A nanobody against a WXG100 protein from Amycolatopsis

The target is a WXG100 family type VII secretion target from Amycolatopsis, and the sequence used here may be one domain of the protein. The binding site is a helical surface that mixes hydrophobic side chains with charged and polar ones. The binder is a nanobody (VHH) of 125 residues.

Target sequence: MDASPDGGTEAAATTFAARAQEATRNLYRQASGLDGGGGLGSAAEVSEVLASLRLLTENVGRSLPELGAWLERRMCAGDLPQREFDAITRSVFDAASALARAQNLTMQLSQELGAAEVASRELMA

Starting nanobody: QVQLVESGGGSVQAGGSLRLSCAASGTTLSEALVGWFRQAPGKEREGVAALYARDGKPYYADSVKGRFTVSLDNAKNTVYLQMNSLKPEDTALYYCAALYSRRISESSNIYNAYWGQGTQVTVSA

The predicted pose of the binder on its target:
């Protein structure tokens, strides 16, 4: 497996993102009953999965500002190539705008997962 | 509620000057990355100038360097674009955008991107 000699930190970030994607795909397979018992055996288990999904979405939301800040720092760290300024600035502001909207959506998603968790606990008590 | 409101657009003859204002309410621009953009009919939006308010470092597209100046008035919470030696090709809708984050806890930031509605600049030959 060839890799850049200095890709460790960047590879680590992309590796963690890929692991999150794979884990959530496996959650779907488990919840859909792939192991005969339905994978979810109780309302308590549903509530625990919802609580974990809420925390997952909060962590996604925490990561998005860091990606935006990195793009801003690249734009601000030195002189931009003059031939690329208009395109680089457009790309940075467009990406940052999408990241800000995505963070707002993760906050809303976290709220709805919390509401689902609370409601599911009522089936246990 | 954060708003960015542009003003100062209008019609001028080639060689003239205009000063655009981008006034912010609902937040301060003192740590924002502020950008000025323009879009002429039938063209892609392009970055014109940017200012990292925290350190006052400005950036300019090649096509406006030496003619345009971006600045911040912290007391008025307003970013300006002084446009001198205007040319017909500067005709466009001009608008500003601001990127910034605000810490809400030890490990969480809210990331924000705001866009103004725009002010028209028309430069006749």
């Amino acid at each position: 497996m060839d890799a850049s000699p200095d890709g460790g930190t960047e590879a680590a970030a992309t590796t963690f993102a890929a692991r999150a994607q794979e884990a959530t795909r496996n959650l779907y397979r488990q919840a859909s009953g792939l192991d005969g018992g339905g994978g979810l055996g109780s309302a308590a288990e549903v509530s625990e999965v919802l609580a974990s999904l809420r925390l997952l979405t909060e962590n996604v939301g925490r990561s998005l500002p860091e990606l935006g800040a990195w793009l801003e720092r690249r734009m601000c760290a030195g002189d931009l190539p003059q031939r690329e300024f208009d395109a680089i600035t457009r790309s940075v502001f467009d990406a940052a705008s999408a990241l800000a909207r995505a963070q707002n959506l993760t906050m809303q998603l976290s709220q709805e997962l919390g509401a689902a968790e609370v409601a599911s606990r009522e089936l246990m008590a | 509620q954060v708003q960015l409101v542009e003003s100062g657009g209008g019609s001028v003859q080639a060689g003239g000057s205009l000063r655009l204002s981008c006034a912010a309410s609902g937040t301060t621009l003192s740590e924002a990355l502020v950008g000025w953009f323009r879009q002429a009919p039938g063209k892609e939006r392009e970055g014109v100038a940017a200012l990292y308010a925290r350190d006052g470092k400005p950036y300019y597209a090649d096509s406006v360097k030496g003619r345009f100046t971006v600045s911040l008035d912290n007391a008025k919470n307003t970013v300006y674009l002084q446009m001198n030696s205007l040319k017909p090709e500067d005709t466009a809708l001009y608008y500003c955008a601001a990127l910034y984050s605000r810490r809400i806890s030890e490990s969480s930031n809210i990331y924000n991107a705001y866009w103004g509605q725009g002010t028209q600049v028309t430069v006749s030959a």

All structures and outcomes here are computed predictions, and none has been checked by experiment. Residues are numbered sequentially along each chain, not by an antibody scheme.

The starting nanobody uses both its framework and its CDR loops. Its L33, F37, A97, L99 and W115 gather around target F93, its E44 and R45 form salt bridges with target R90 and D94, and its Y111 lies across target P65, A96 and A100. Each variant is made from the best design so far, called the template.

Variant 1. Versus the template, A50V with L99K is predicted to bind far worse. In the template, binder L99 rests against target E72, F93 and A96, while binder A50 only grazes target M75 and F85. The variant cannot be placed reliably on the target, so there are no new contacts to inspect. Burying a lysine's charge beside a phenylalanine is a plausible cost, though the valine may contribute too. Neither change is kept.

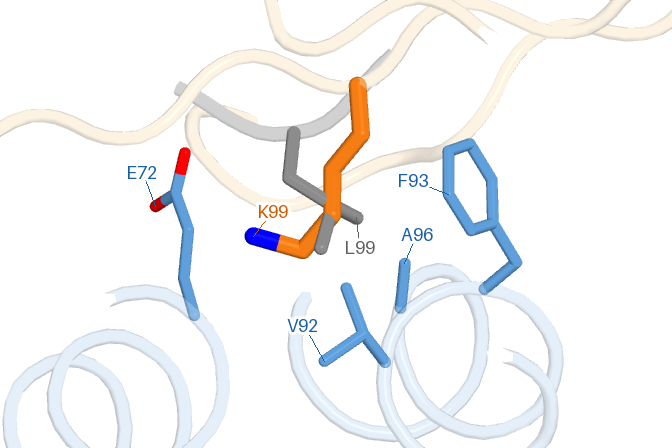
Binder L99K beside target E72, V92, F93 and A96, with the old side chain in gray, the new one in orange and target residues in blue. Only one of the repeated predictions is pictured each time, with dashes for its possible hydrogen bonds; the text follows the consensus of the predictions, so the two can differ.

Variant 2. Predicted affinity for the variant with I110K and Y111T goes down. Binder Y111 covers target P65, G68, E72, A96 and A100 and hydrogen bonds to E72 and Q103. Of these, the short threonine holds only P65. Binder K110 makes just glancing contacts, and new ones from binder S101 to target A69 and E72 apparently cannot compensate. Lost nonpolar packing at 111 is a likely cause, and the template stays.

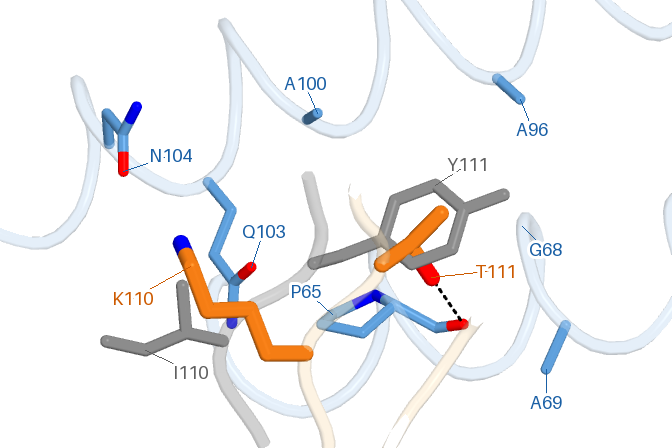
Y111T and I110K, with target residues including P65, A96, A100 and Q103.

Variant 3. Modelling S101I with I110R suggests better binding to the target. Where binder I110 only brushes target Q103, the longer arginine hydrogen bonds to target N104 and lies against M107, a pairing that suits its polar tip and hydrocarbon stem. Binder S101 has no steady contact, whereas isoleucine just reaches target P65 and A69. Binder Y111 also picks up target L99. The arginine has the clearer contacts, but the effects cannot be separated. Both changes enter the template.

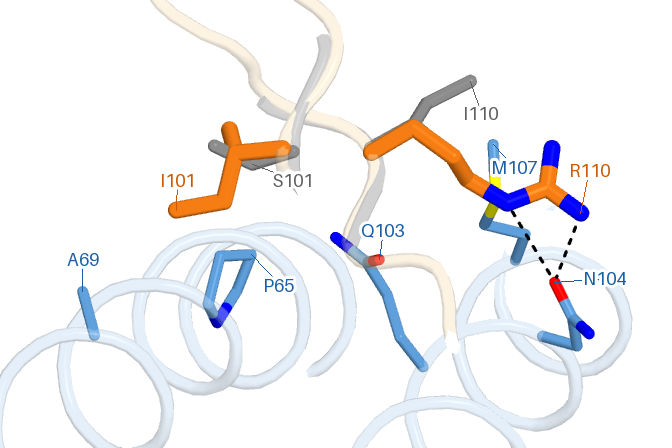
I110R and S101I near target P65, A69, Q103, N104 and M107.

Variant 4. With Y59F and Y111Q installed, the nanobody is expected to be a far inferior binder. No dependable complex emerges, so only the old contacts offer clues. Phenylalanine lacks the hydroxyl that binder Y59 offers to the backbone of target C76, and glutamine would put a polar amide over the largely nonpolar patch of target P65, A96, L99 and A100. Either could hurt, and both are dropped.

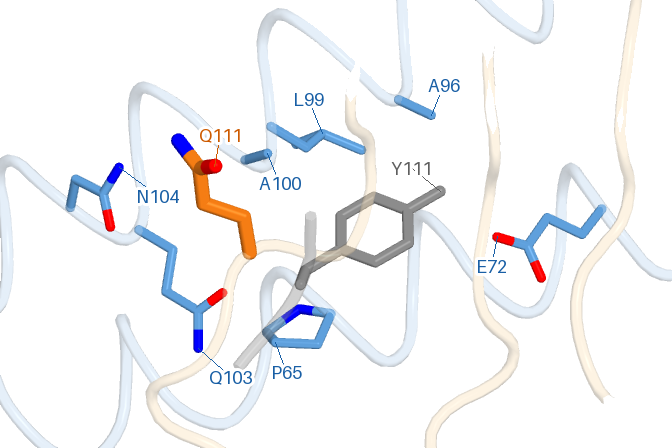
Y111Q, with target residues including P65, E72, A96, L99 and A100.

Variant 5. Computed against the template, A97V with S107T comes out negative for binding. Binder residue 97 sits against target F93 before and after, and binder residue 107 only skims target R62 in either form. The contacts do not explain the loss, although valine may crowd a space that fits alanine. The template is unchanged.

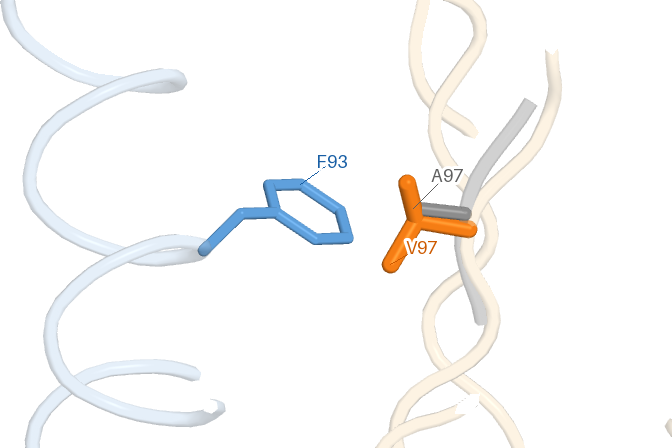
A97V next to target F93.

Variant 6. Versus the template, A97Y with A113I binds far worse in the prediction. Binder A97 and A113 sit against target F93 and S97 respectively, and the variant has no trustworthy bound arrangement. When a single methyl group already reaches the target, a larger side chain can push the surfaces apart, which may be happening at either position. Both alanines stay.

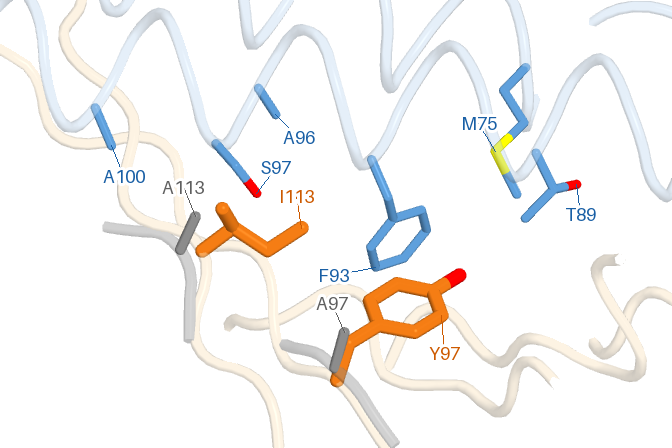
A113I and A97Y laid onto the template's pose, with target residues including T89, F93, A96 and S97.

Variant 7. Predicted affinity for the variant with Y52K and Y111I goes up. Binder I111 gives up the tyrosine's contacts with target G68 and E72, but still covers target P65, A96, L99 and A100 and keeps its backbone hydrogen bond to Q103. Binder I101 now settles on target G68 and E72, and binder R103 forms a salt bridge with target E66. Meanwhile binder L99 leaves target E72, and binder K52 makes less contact with target C76 than the tyrosine does. Position 111 seems to need hydrophobic packing more than an aromatic ring, though neither change can be credited alone. Both are carried forward.

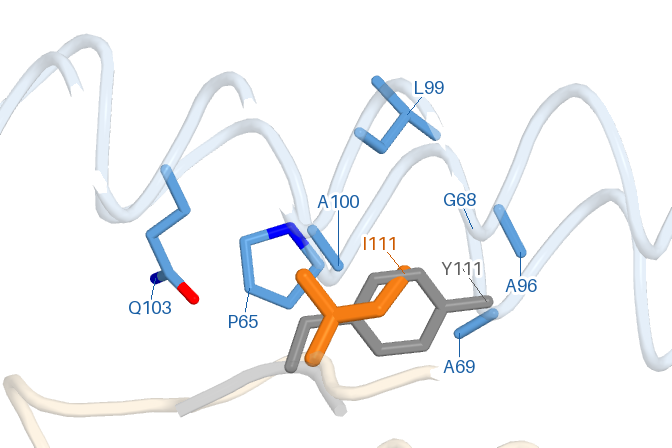
Y111I among target P65, G68, A69, A96, L99, A100 and Q103.

Variant 8. Modelling L33V with I101T suggests much poorer binding. Binder V33 retains the leucine's partners, target E72, M75, C76 and F93. Binder T101 trades packing against target G68 and E72 for a backbone hydrogen bond to E72. Farther away, hydrogen bonds from binder G47 to target D86 and from binder N109 to target R62 vanish, and binder I111 exchanges target A96 for L64. The smaller side chains may seat the whole nanobody differently. Neither is kept.

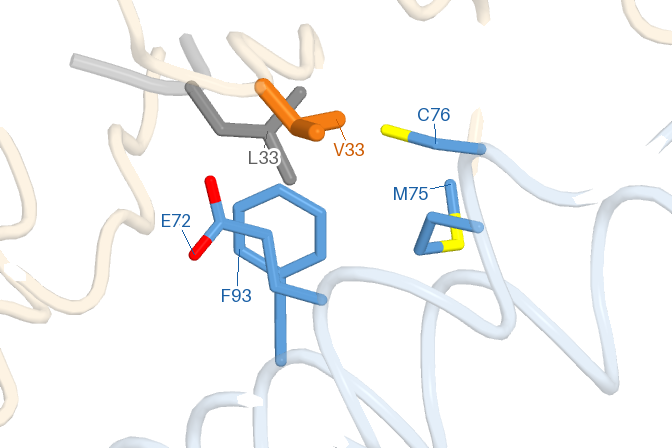
L33V facing target E72, M75, C76 and F93.

Variant 9. With L33N and G35V installed, the design is predicted to be a much weaker binder. Binder N33 hydrogen bonds to target E72 but loses the leucine's packing, including that on target M75 and F93. Binder V35 presses on target T89 and F93, where glycine makes almost no contact. The same two outlying hydrogen bonds disappear as in variant 8. Lost hydrophobic cover, added bulk or both could be responsible, and the template stands.

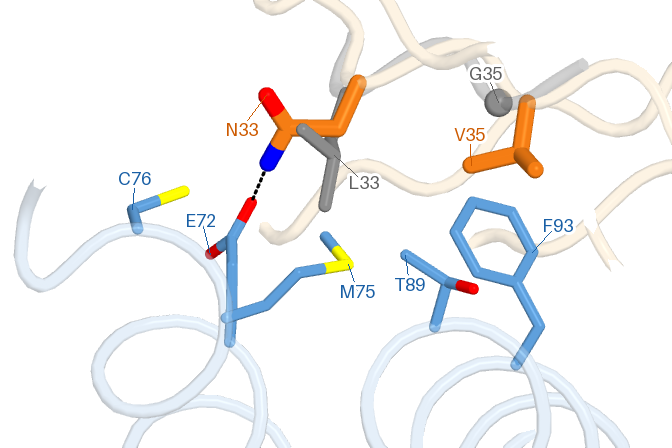
L33N and G35V with target E72, M75, C76, T89 and F93.

Variant 10. The computed outcome for Y59F, A97L and I111L together is strongly negative for binding. Binder F59 keeps target F85 but loses both the hydrogen bond and the packing at target C76. Binder L97 brings more bulk to target F93, while binder L111 preserves most of the isoleucine's contacts. The salt bridge between binder E44 and target R90 is among the losses elsewhere. Positions 59 and 97 look the likelier causes, but none is isolated, and all three changes are discarded.

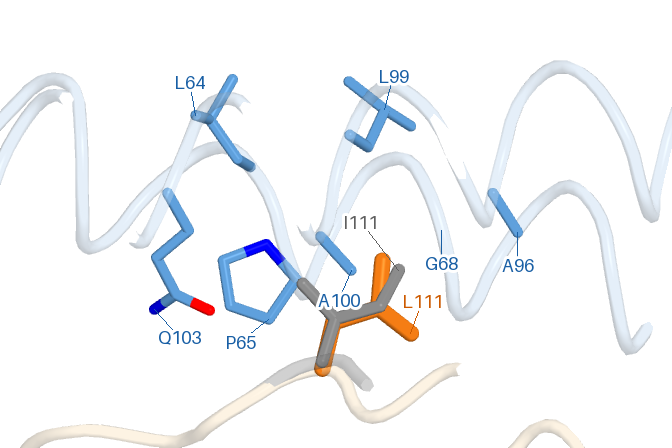
I111L, with target residues including P65, A96, L99, A100 and Q103.

Variant 11. Versus the template, the combination of L99I, N109R and N112S is predicted to bind better. Binder N109 hydrogen bonds to target E66 and the backbone of target R62. Arginine replaces these links with a salt bridge to E66 and keeps the contacts with target P65 and Q103, although it comes near the like charge of target R73. Binder R103 loses its own bridge to E66, binder I101 loses target P65 and E72, and binder S108 gains target R62. Binder I99 still meets target F93 and A96, and binder S112 remains marginal. The new charge pair may help, but it is one part of a wider rearrangement. All three changes join the template.

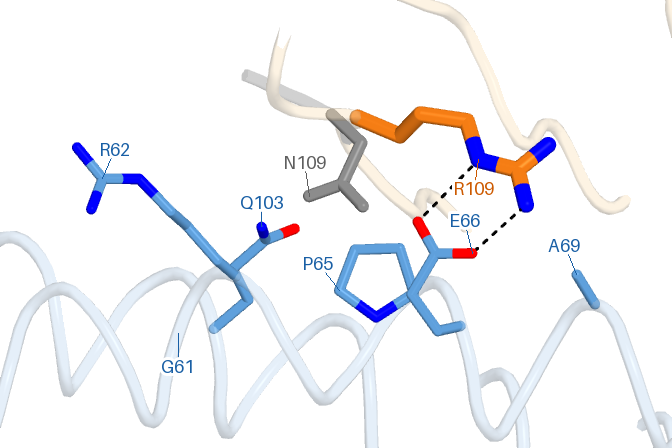
N109R, with target residues including R62, P65, E66 and Q103.

Variant 12. Predicted affinity for the variant with T28S and V34I stays about the same. Binder residue 28 has no lasting target contact in either form, and binder residue 34 only grazes target F93 even with the extra carbon. Neither seems to matter much to the interface, and the template is retained.

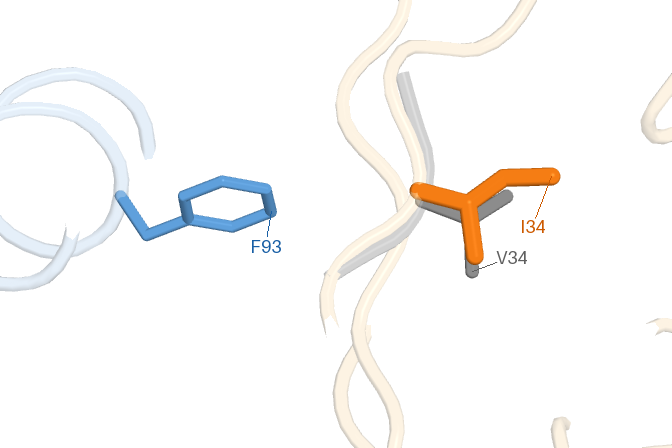
V34I and target F93.

Variant 13. Modelling E106S with S107T suggests essentially unchanged binding. Both positions are in the binder's CDR3, yet neither engages the target steadily before or after. Neighboring binder S108 loses its contact with target R62 at no evident cost. The changes are not adopted.

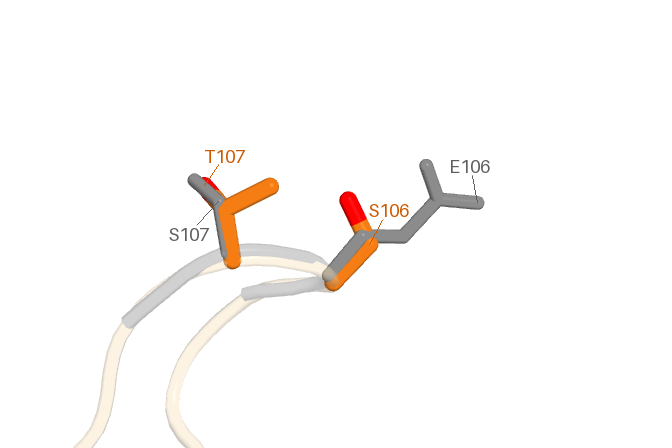
S107T and E106S, with no target residue close enough to draw.

Variant 14. With I99T and I111N installed, the nanobody is expected to prove a far poorer binder. Binder T99 still touches target F93 and A96, but brings a hydroxyl to a nonpolar contact. Binder N111 keeps target P65, A100 and the backbone bond to Q103, while losing packing against target A96, L99 and Q103. Both changes replace hydrophobic surface with polar groups that are costly to bury, which probably explains the drop. Both isoleucines stay.

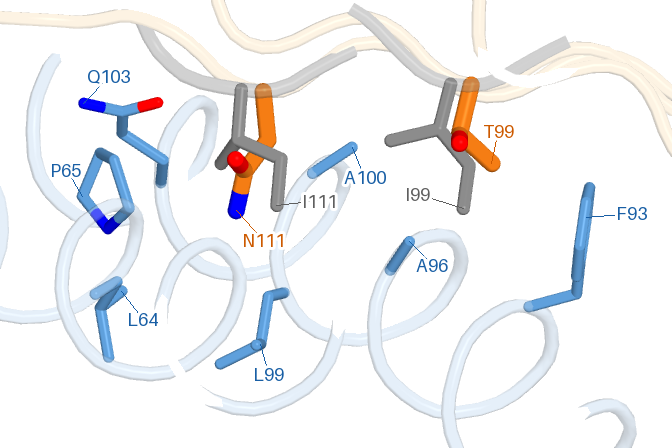
I111N and I99T, with target residues including P65, F93, A96, L99 and A100.

Variant 15. Computed against the template, R54S with S107T is roughly flat for binding. Neither binder position has a steady partner in either form. A salt bridge from binder K52 to target E72 and a hydrogen bond from binder G47 to target D86 appear without clear benefit, so the template stays. S107T has now featured in two neutral variants, which points to A97V as the likely liability in variant 5.

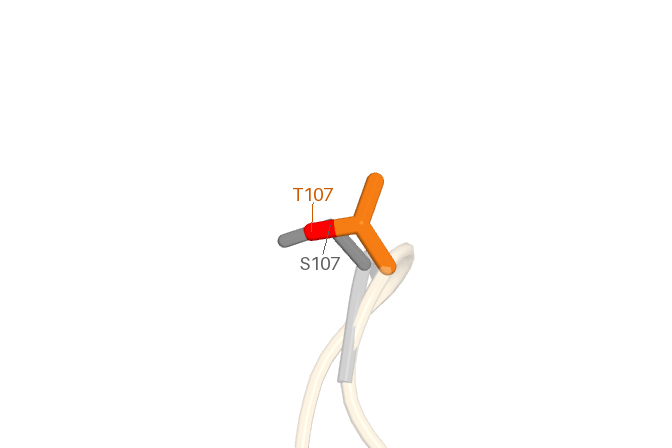
S107T, with no target residue near enough to be shown.

Variant 16. Versus the template, V34I with R54S is predicted to bind about equally well. Binder residue 34 again just brushes target F93, and binder residue 54 remains out of steady contact, matching their behavior in earlier pairings. Neither change is taken up.

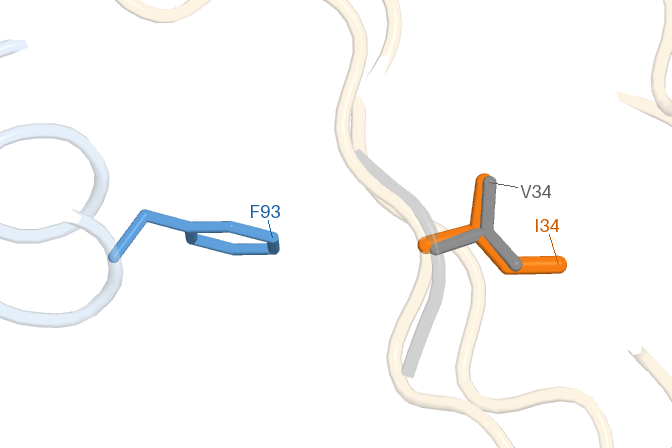
V34I shown near target F93.

The best design is variant 11, which is predicted to bind far better than the starting nanobody and has a confidently modelled interface. It carries Y52K, L99I, S101I, N109R, I110R, Y111I and N112S.

Final nanobody: QVQLVESGGGSVQAGGSLRLSCAASGTTLSEALVGWFRQAPGKEREGVAALKARDGKPYYADSVKGRFTVSLDNAKNTVYLQMNSLKPEDTALYYCAAIYIRRISESSRRISAYWGQGTQVTVSA

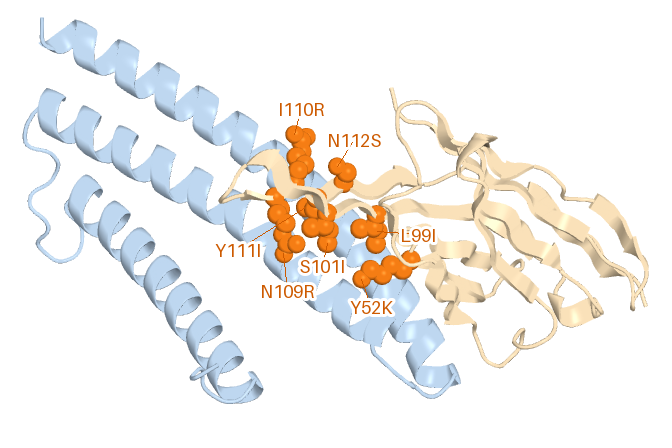
The whole final complex, with the target in pale blue, the binder in pale orange and side chains that differ from the start as orange spheres.

Against this target, the predictions favor a close hydrophobic fit at two patches. Target F93 is surrounded by binder L33, F37, A97, I99 and W115. Target P65, A96, L99 and A100 take a hydrophobic residue at binder position 111, isoleucine in the best design, with binder I101 covering target G68 and A69 alongside.

Around these patches, the favored design uses polar groups with specific partners. Binder R109 pairs with target E66, binder R110 reaches target N104 and M107, and binder Y59 bonds to the backbone of target C76. In the framework, E44 and R45 keep their salt bridges to target R90 and D94.

The predictions argue against polar or charged residues at binder positions 33, 99 and 111, extra bulk at 35, 97 and 113, and removing the hydroxyl of Y59, although each warning is inferred from changes made in combination. Even the modest pair L33V and I101T fares badly. Binder positions 28, 34, 54, 106 and 107 tolerate the changes tried, but offer no predicted gain.